Researcher: The target is a PTS EIIB type-3 domain-containing protein from Lactobacillaceae.

Target sequence: MLFYKYQLSTGDAIMKNVLLVCGQGISSQLFLGEAKRTAETQRVPLHFSATSLMEVTPELLAEQDLVLLAPQVAYQAKMRAKIGDQVQTAPIPNDIYGWLNSQALVKYACHQLNFAPAAVTVAY

Starting minibinder: NDFFESMSPEDAKAEIRRLKRLAKLLKKEMREDLLKGGEMSPAEIERFVSSWDDIFEARVAEIREAAQ

Modelled complex:
């Protein structure tokens, strides 16, 4: 019965999908690239992707564990309504977004997901 | 933060230039997104966008201190 617990633990929470919803600019691609490198380097099991608000669909949102919103997207009620509440959604803090702080972004995503991978818990 | 723990003056100058370019890019994208949102007047948009200057100035100050 011990291998039941081990196998269930191993199979249940390997990767989490995090979608960055930004405006229509190159800043989202820069942030995405840095976030992917940071997650890979720190061995954090997060799959980052990015899209513009105009390209968001219910199907895309259904694939995500977390949606992170650029500040201008989070600020407008109409834009937030397009995202809805079918998935956990949070604004990106201004001091993370303002200079594309990918290390803080990865930490923030882990905290939002209540997720403590080994790389994030290195500060033993 | 130890991200810029010690910087030459030349490296700090380059990083500040990068941040100023990023600030212009982000502010331009925010204006465009907020205009398309249709919920804010031009004056409200400029207040939102201008409020970001504090974020960029704080970061520039940190970089200058790291280069001293």
């Amino acid at each position: 019965m011990l291998f039941y617990k081990y196998q269930l633990s191993t199979g249940d929470a390997i990767m989490k999908n995090v979608l960055l919803v930004c405006g229509q600019g190159i800043s989202s691609q820069l942030f995405l690239g840095e976030a992917k490198r940071t997650a890979e380097t720190q061995r954090v099991p997060l799959h980052f992707s990015a899209t513009s608000l105009m390209e968001v669909t219910p199907e895309l949102l259904a694939e995500q564990d977390l949606v992170l919103l650029a500040p201008q997207v989070a600020y407008q009620a109409k834009m937030r309504a397009k995202i809805g509440d079918q998935v956990q959604t949070a604004p990106i803090p201004n001091d993370i977004y303002g200079w594309l702080n990918s290390q803080a972004l990865v930490k923030y995503a882990c905290h939002q997901l209540n997720f403590a991978p080994a790389a994030v818990t290195v500060a033993y | 933060n130890d991200f810029f723990e010690s910087m030459s003056p030349e490296d700090a100058k380059a990083e500040i230039r990068r941040l100023k370019r990023l600030a212009k890019l982000l502010k331009k994208e925010m204006r465009e997104d907020l205009l398309k949102g249709g919920e804010m007047s031009p004056a409200e948009i400029e207040r939102f966008v201008s409020s970001w200057d504090d974020i960029f100035e704080a970061r520039v100050a940190e970089i200058r201190e790291a280069a001293q």

Modeller: Every structure and binding effect discussed here is a computed prediction rather than a measurement.

Researcher: The first variant puts serine in place of the binder's Leu26, which rests on target Tyr97 and Gly98, and tyrosine in place of Asp33, which touches target Gly23 and hydrogen-bonds to Gln72. True or false: this weakens predicted binding.

Modeller: True, greatly, and no reliable bound arrangement emerges. Serine may strip away hydrophobic contact while tyrosine crowds a polar site, but their effects can't be separated.

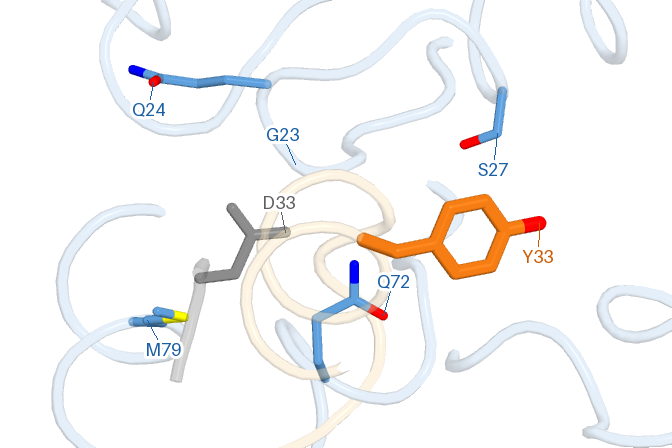
Tyrosine in place of Asp33, overlaid on the earlier pose near target Gly23, Gln24 and Gln72, with the old side chain gray, the new orange and target residues blue. In every panel, a dashed line is a polar contact in that particular model; the text follows the consensus of the predictions, so the two can differ.

Researcher: Binder Gly37 only grazes target Gln76, Lys78 and Met79. Does alanine in its place strengthen the hold?

Modeller: No, predicted binding gets weaker. Alanine meets Gln76, but binder Leu34 loses that residue and Glu39 stops packing on target Lys78. Even a methyl group may displace its neighbours here.

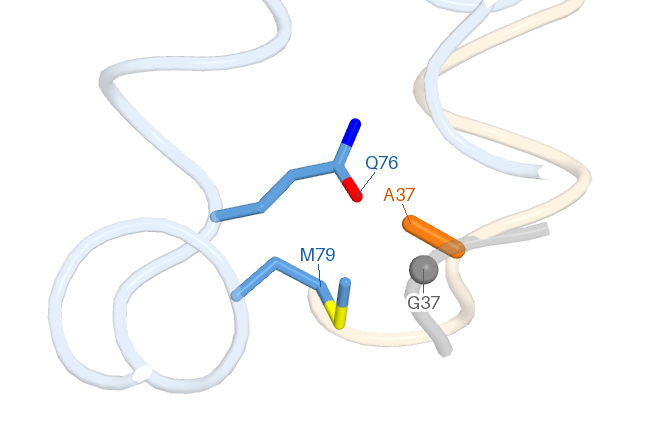
Alanine in place of Gly37, with target Gln76 and Met79.

Researcher: Binder Glu29 lies against target Gly25 and hydrogen-bonds to Ser27 and the backbone of Ile26 and Ser27. What does asparagine in its place, with aspartate in place of Gly37, do to affinity?

Modeller: It sharply reduces predicted affinity, leaving no dependable pose. Shorter, neutral asparagine may miss those hydrogen bonds, though adding a side chain at 37 is also suspect.

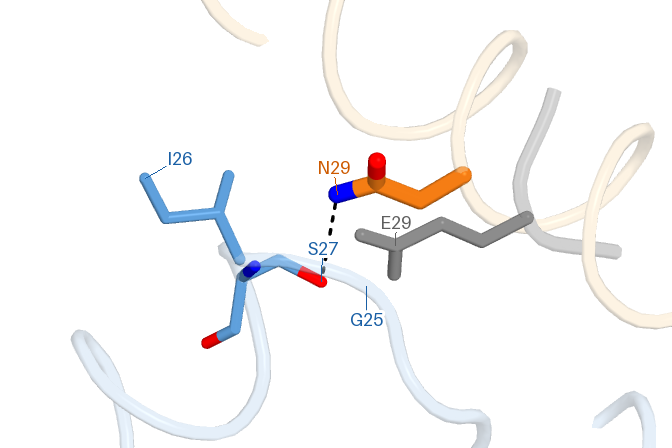
Asparagine in place of Glu29, with target Gly25, Ile26 and Ser27.

Researcher: Trp52, on the binder's second helix, covers target Pro71, Asn94, Tyr97 and Gly98. Can methionine in its place be regarded as beneficial?

Modeller: No, it is predicted to be detrimental. Methionine keeps only Asn94. A thin, flexible chain probably can't cover this patch as a flat ring does.

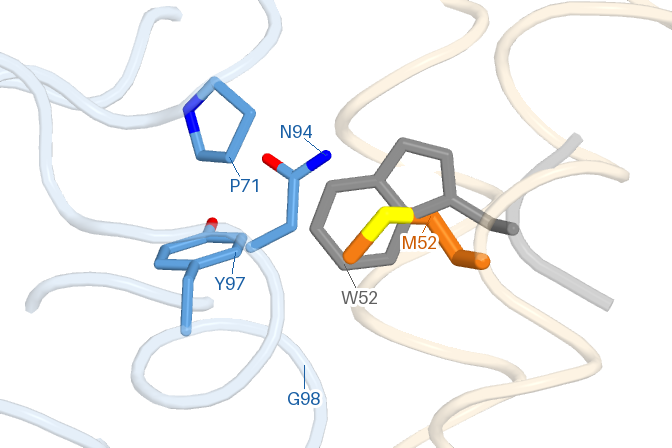
Methionine in place of Trp52, with target Pro71, Asn94, Tyr97 and Gly98.

Researcher: Next comes phenylalanine in place of that same Trp52, with glutamate in place of binder Asp2, which has no lasting target contact. True or false: binding weakens.

Modeller: False, it is predicted to strengthen, and this variant becomes the incumbent. Phenylalanine gives up Tyr97 but keeps Pro71, Asn94 and Gly98, while binder Ile55 gains target Asp95. The smaller ring may fit more comfortably. Glu2 stays off the target, though neither mutation appears alone.

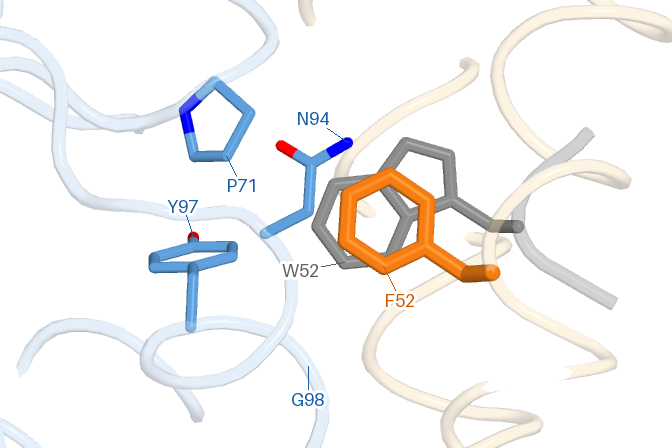
Phenylalanine in place of Trp52, with target Pro71, Asn94, Tyr97 and Gly98.

Researcher: In this incumbent, neither Lys36 nor Ala58 steadily touches the target. Does arginine in place of Lys36, with glycine in place of Ala58, strengthen the hold?

Modeller: Yes, modelled binding strengthens, and both carry into the new incumbent. Arg36 lies against target Gln24, and binder Asp33 gains contact with target Gly23 and a hydrogen bond to Gln24's backbone. Gly58 makes no stable contact. Arginine's reach may steady the target loop, but the credit belongs to the pair.

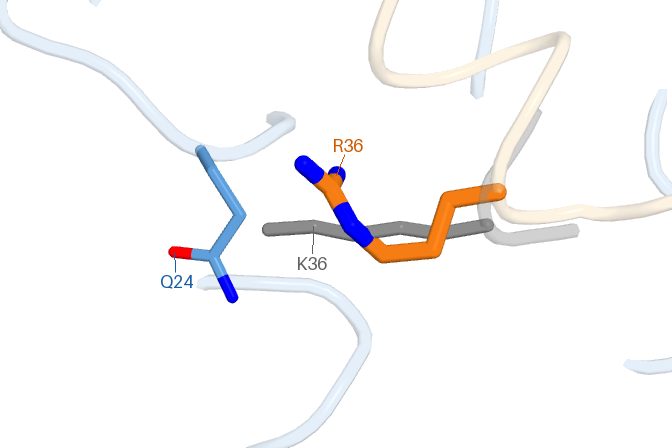
Arginine in place of Lys36, with target Gln24.

Researcher: So binder Asp33 now touches target Gly23 and hydrogen-bonds to Gln72 and the Gln24 backbone. What does leucine in its place do to affinity?

Modeller: It lowers predicted affinity. Leucine still touches Gln72, but its side chain can't form hydrogen bonds, and binder Arg36 loses Gln24. This site seems to want a polar partner.

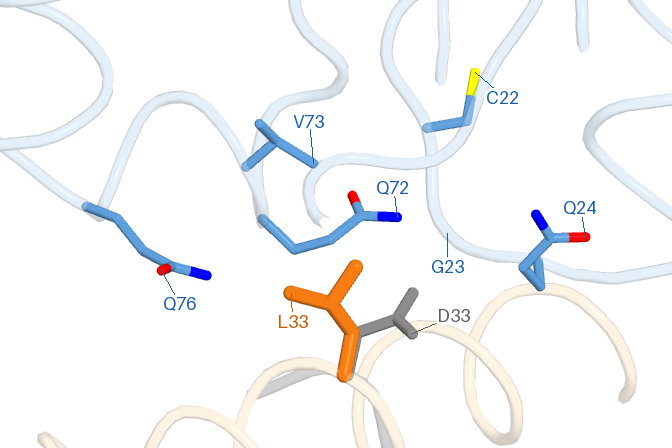
Leucine in place of Asp33, with target residues including Gly23, Gln24 and Gln72.

Researcher: Binder Met30 sits against target Gln72 and Tyr97. Can isoleucine in its place be regarded as beneficial?

Modeller: No, it is inconsequential in the predictions, so methionine stays. Isoleucine reaches both residues, apparently supplying equivalent hydrophobic contact.

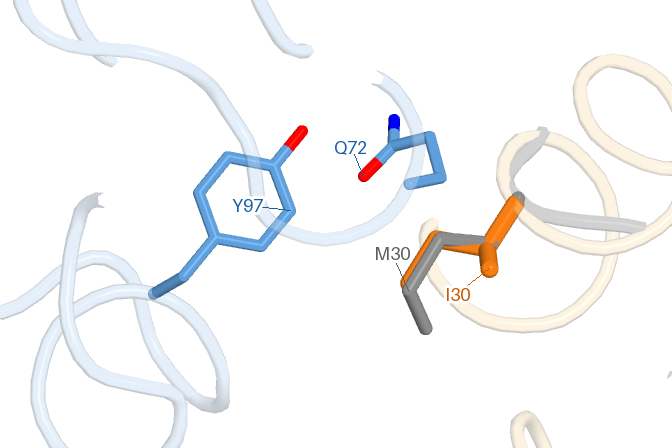
Isoleucine in place of Met30, with target Gln72 and Tyr97.

Researcher: Binder Phe52 covers target Pro71, Asn94 and Gly98. True or false: leucine in its place makes a weaker binder.

Modeller: True, far weaker by prediction. Like methionine, leucine retains only Asn94, and new contacts elsewhere don't compensate. Hydrophobicity alone seems insufficient, since only the aromatic rings also span Pro71 and Gly98.

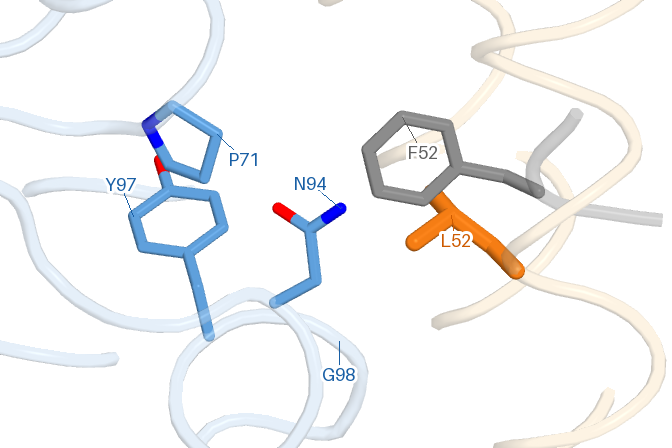
Leucine in place of Phe52, with target Pro71, Asn94, Tyr97 and Gly98.

Researcher: Glu39, in the binder's connecting loop, touches target Gln76 and Lys78 and hydrogen-bonds to the backbone of Ala77 and Lys78. Does serine in its place strengthen the hold?

Modeller: No, computed binding stays roughly where it was, and the incumbent stands. Serine has no lasting target contact, so glutamate's interactions may be worth little, perhaps because water competes for them.

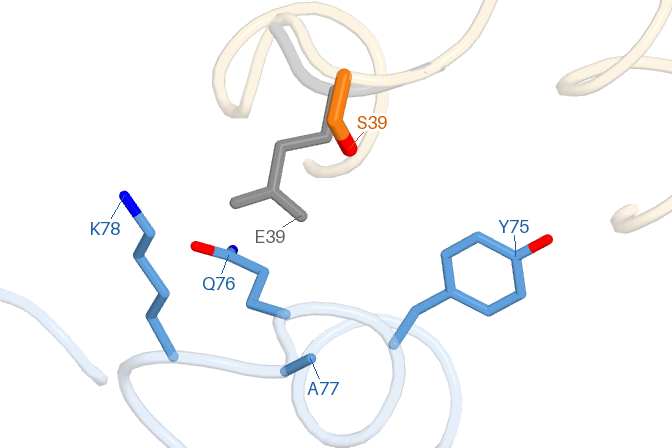
Serine in place of Glu39, with target Tyr75, Gln76, Ala77 and Lys78.

Researcher: Binder Leu22 rests on target Trp99 and Leu100, and binder Ile55 on target Asn94 and Asp95. What do isoleucine in place of Leu22 and alanine in place of Ile55 do to affinity?

Modeller: They cut predicted affinity heavily. Ile22 keeps only Leu100, and Ala55 trades its former partners for Trp99. Binder Leu25 also loses target Ile26. Altered branching, lost bulk or both could loosen the packing.

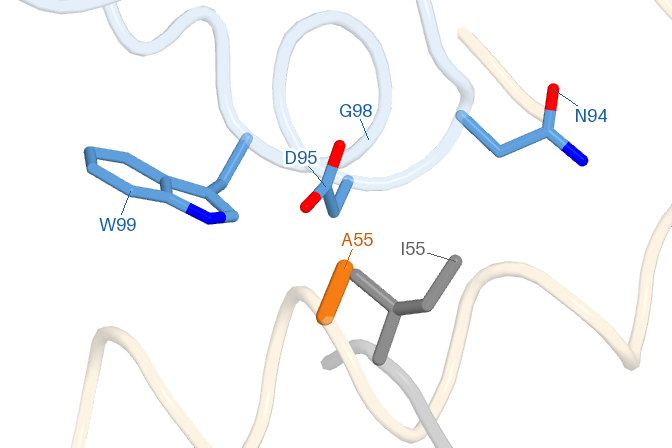
Alanine in place of Ile55, with target Asn94, Asp95, Gly98 and Trp99.

Researcher: Binder Leu25 touches target Ile26. Can phenylalanine in its place be regarded as beneficial, together with leucine in place of Ile55, the residue against target Asn94 and Asp95?

Modeller: No, the pair is predicted to be very detrimental. Leu55 keeps both partners, but Phe25 has no steady contact, and binder Asp33 and Arg36 lose the target's Gly23–Gln24 loop. That hints at a poorly fitting ring, without clearing Leu55.

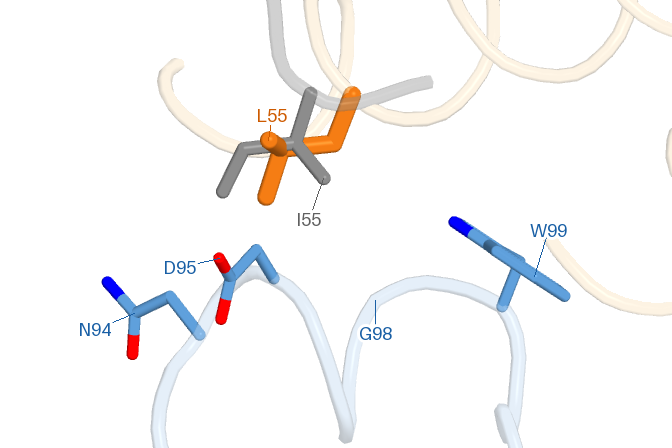
Leucine in place of Ile55, with target Asn94, Asp95, Gly98 and Trp99.

Researcher: Take threonine in place of binder Asp33, the partner of target Gly23, Gln24 and Gln72, and valine in place of Arg59, which leans on target Trp99. True or false: binding weakens.

Modeller: True, the predicted loss is large. Thr33 touches Gln72 and makes a backbone hydrogen bond with target Gln76, but aspartate's hydrogen bonds are gone. Val59 still meets Trp99. The missing carboxylate may matter, as with leucine, and both newcomers suit helices poorly.

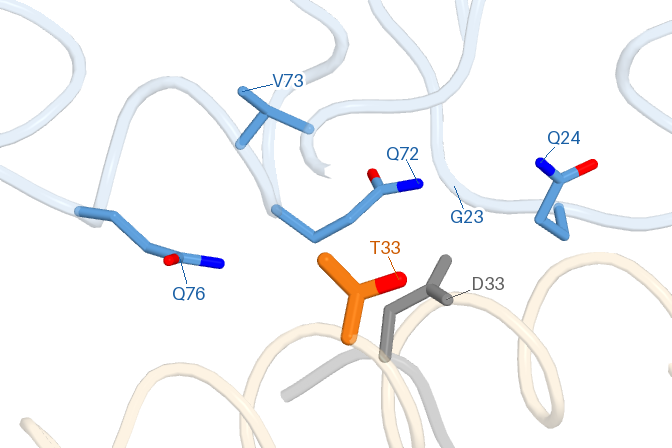
Threonine in place of Asp33, with target residues including Gly23, Gln24, Gln72 and Gln76.

Researcher: Does the hold strengthen with threonine in place of binder Met30, against target Gln72 and Tyr97, plus serine in place of Glu39, against target Gln76 through Lys78?

Modeller: No, predicted binding gets much weaker, with no convincing pose. Ser39 alone makes little difference, which points to threonine. It is probably too small and polar for a site that accepts methionine or isoleucine.

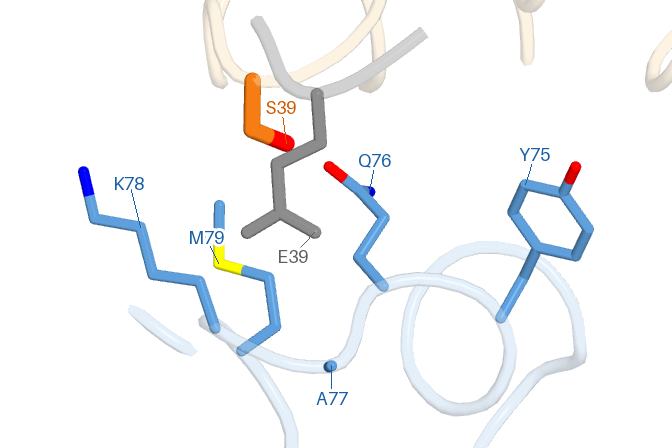
Serine in place of Glu39, with target Tyr75 through Met79.

Researcher: What does asparagine in place of binder Glu39, beside that same target stretch, do to affinity?

Modeller: It leaves predicted affinity about the same, so glutamate remains. Like serine, asparagine makes no persistent contact, again suggesting that this position contributes little.

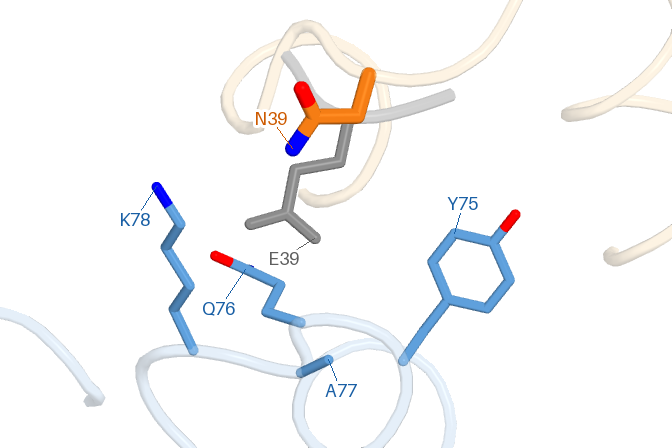
Asparagine in place of Glu39, with target Tyr75, Gln76, Ala77 and Lys78.

Researcher: Binder Leu26 nestles against target Tyr97, Gly98 and Leu100. Can phenylalanine in its place be regarded as beneficial?

Modeller: No, it is highly detrimental in the predictions. The ring keeps Tyr97 and Gly98 but loses Leu100, and binder Arg36 loses target Gln24. It may be too bulky to seat without shifting the helix.

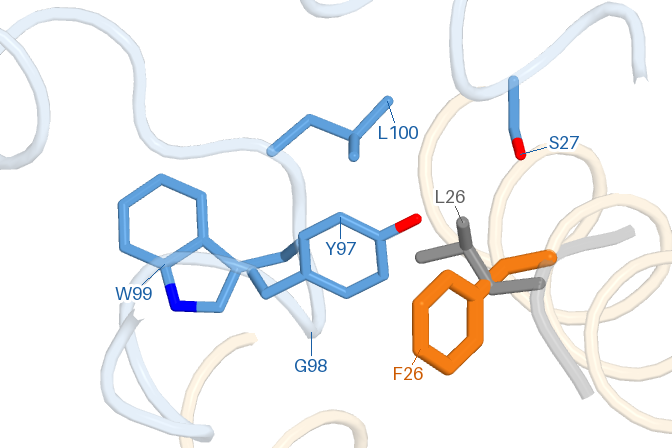
Phenylalanine in place of Leu26, with target Ser27 and Tyr97 through Leu100.

Researcher: Binder Leu19 just brushes target Trp99. True or false: phenylalanine in its place makes a weaker binder.

Modeller: False, it is predicted to bind more strongly and becomes the incumbent. Phe19 settles against Trp99, while binder Leu22 leaves that tryptophan and gains target Leu30 and a backbone hydrogen bond with Ser27. The larger ring probably fills space that leucine leaves open.

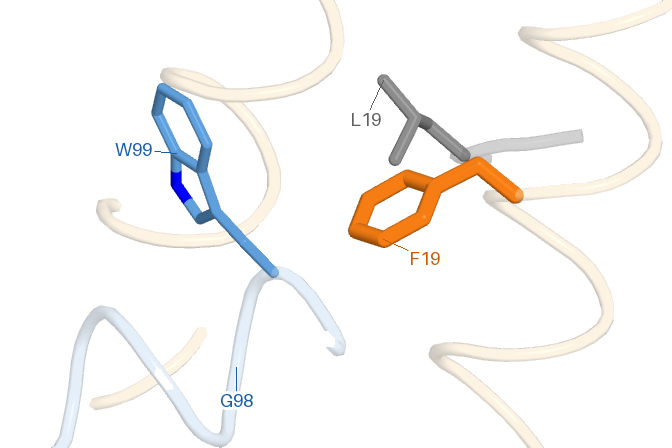
Phenylalanine in place of Leu19, with target Gly98 and Trp99.

Researcher: Binder Met30 still touches target Gln72 and Tyr97, and binder Glu62 touches target Trp99. Do leucine in place of Met30 and methionine in place of Glu62 strengthen the hold?

Modeller: No, modelled binding weakens, and neither is kept. Met62 stays on Trp99, but Leu30 loses Tyr97, which isoleucine preserves. Binder Glu29 also loses its hydrogen bonds to target Ser28. Shape at 30 may matter, although Met62 could share the blame.

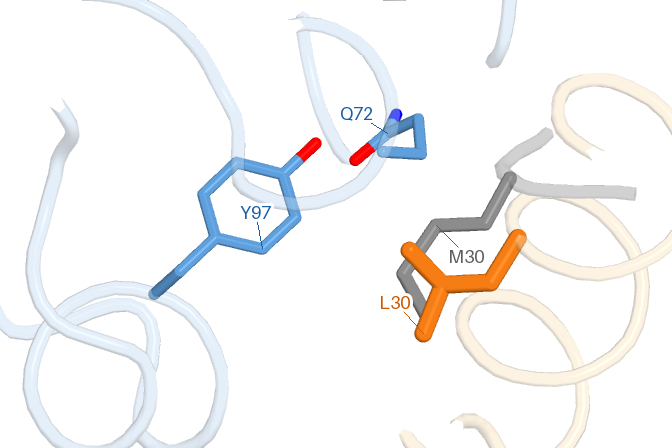
Leucine in place of Met30, with target Gln72 and Tyr97.

Researcher: Which design comes out best overall?

Modeller: The incumbent carrying Glu2, Phe19, Arg36, Phe52 and Gly58. It is predicted to bind far better than the start, with a confidently modelled interface.

Final sequence: NEFFESMSPEDAKAEIRRFKRLAKLLKKEMREDLLRGGEMSPAEIERFVSSFDDIFEGRVAEIREAAQ

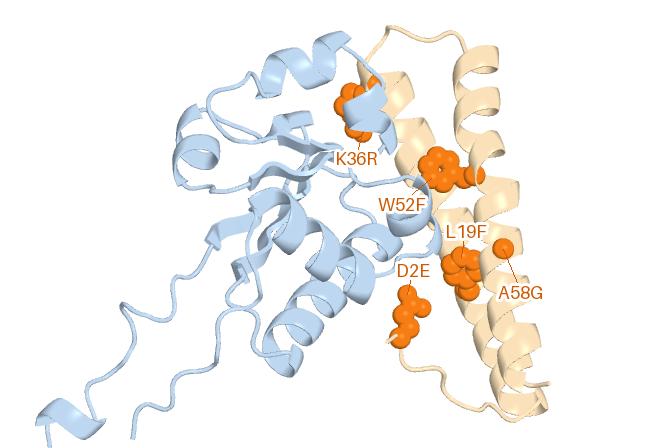
The final complex, with the target pale blue, the binder pale orange and side chains that differ from the start as orange spheres.

Researcher: What does this target want from a binder?

Modeller: The predictions favor aromatic rings at two binder positions: phenylalanine at 19 against target Trp99, and at 52 across target Pro71, Asn94 and Gly98. They favor leucine at 26 and methionine or isoleucine at 30, both against target Tyr97. Leu22, Leu25 and Ile55 look worth keeping, though that evidence comes from paired mutations.

On the polar side, they favor Asp33 hydrogen-bonding to target Gln72 and the loop around Gly23. Less certainly, they favor Glu29 bonding to the backbone of target Ile26 through Ser28, and arginine at 36, which ends up against target Met54. Binder position 39 tolerates serine or asparagine.

They argue against non-aromatic side chains at 52, a bulky ring at 26, a small polar residue at 30, losing the carboxylate at 33, and adding a side chain at 37.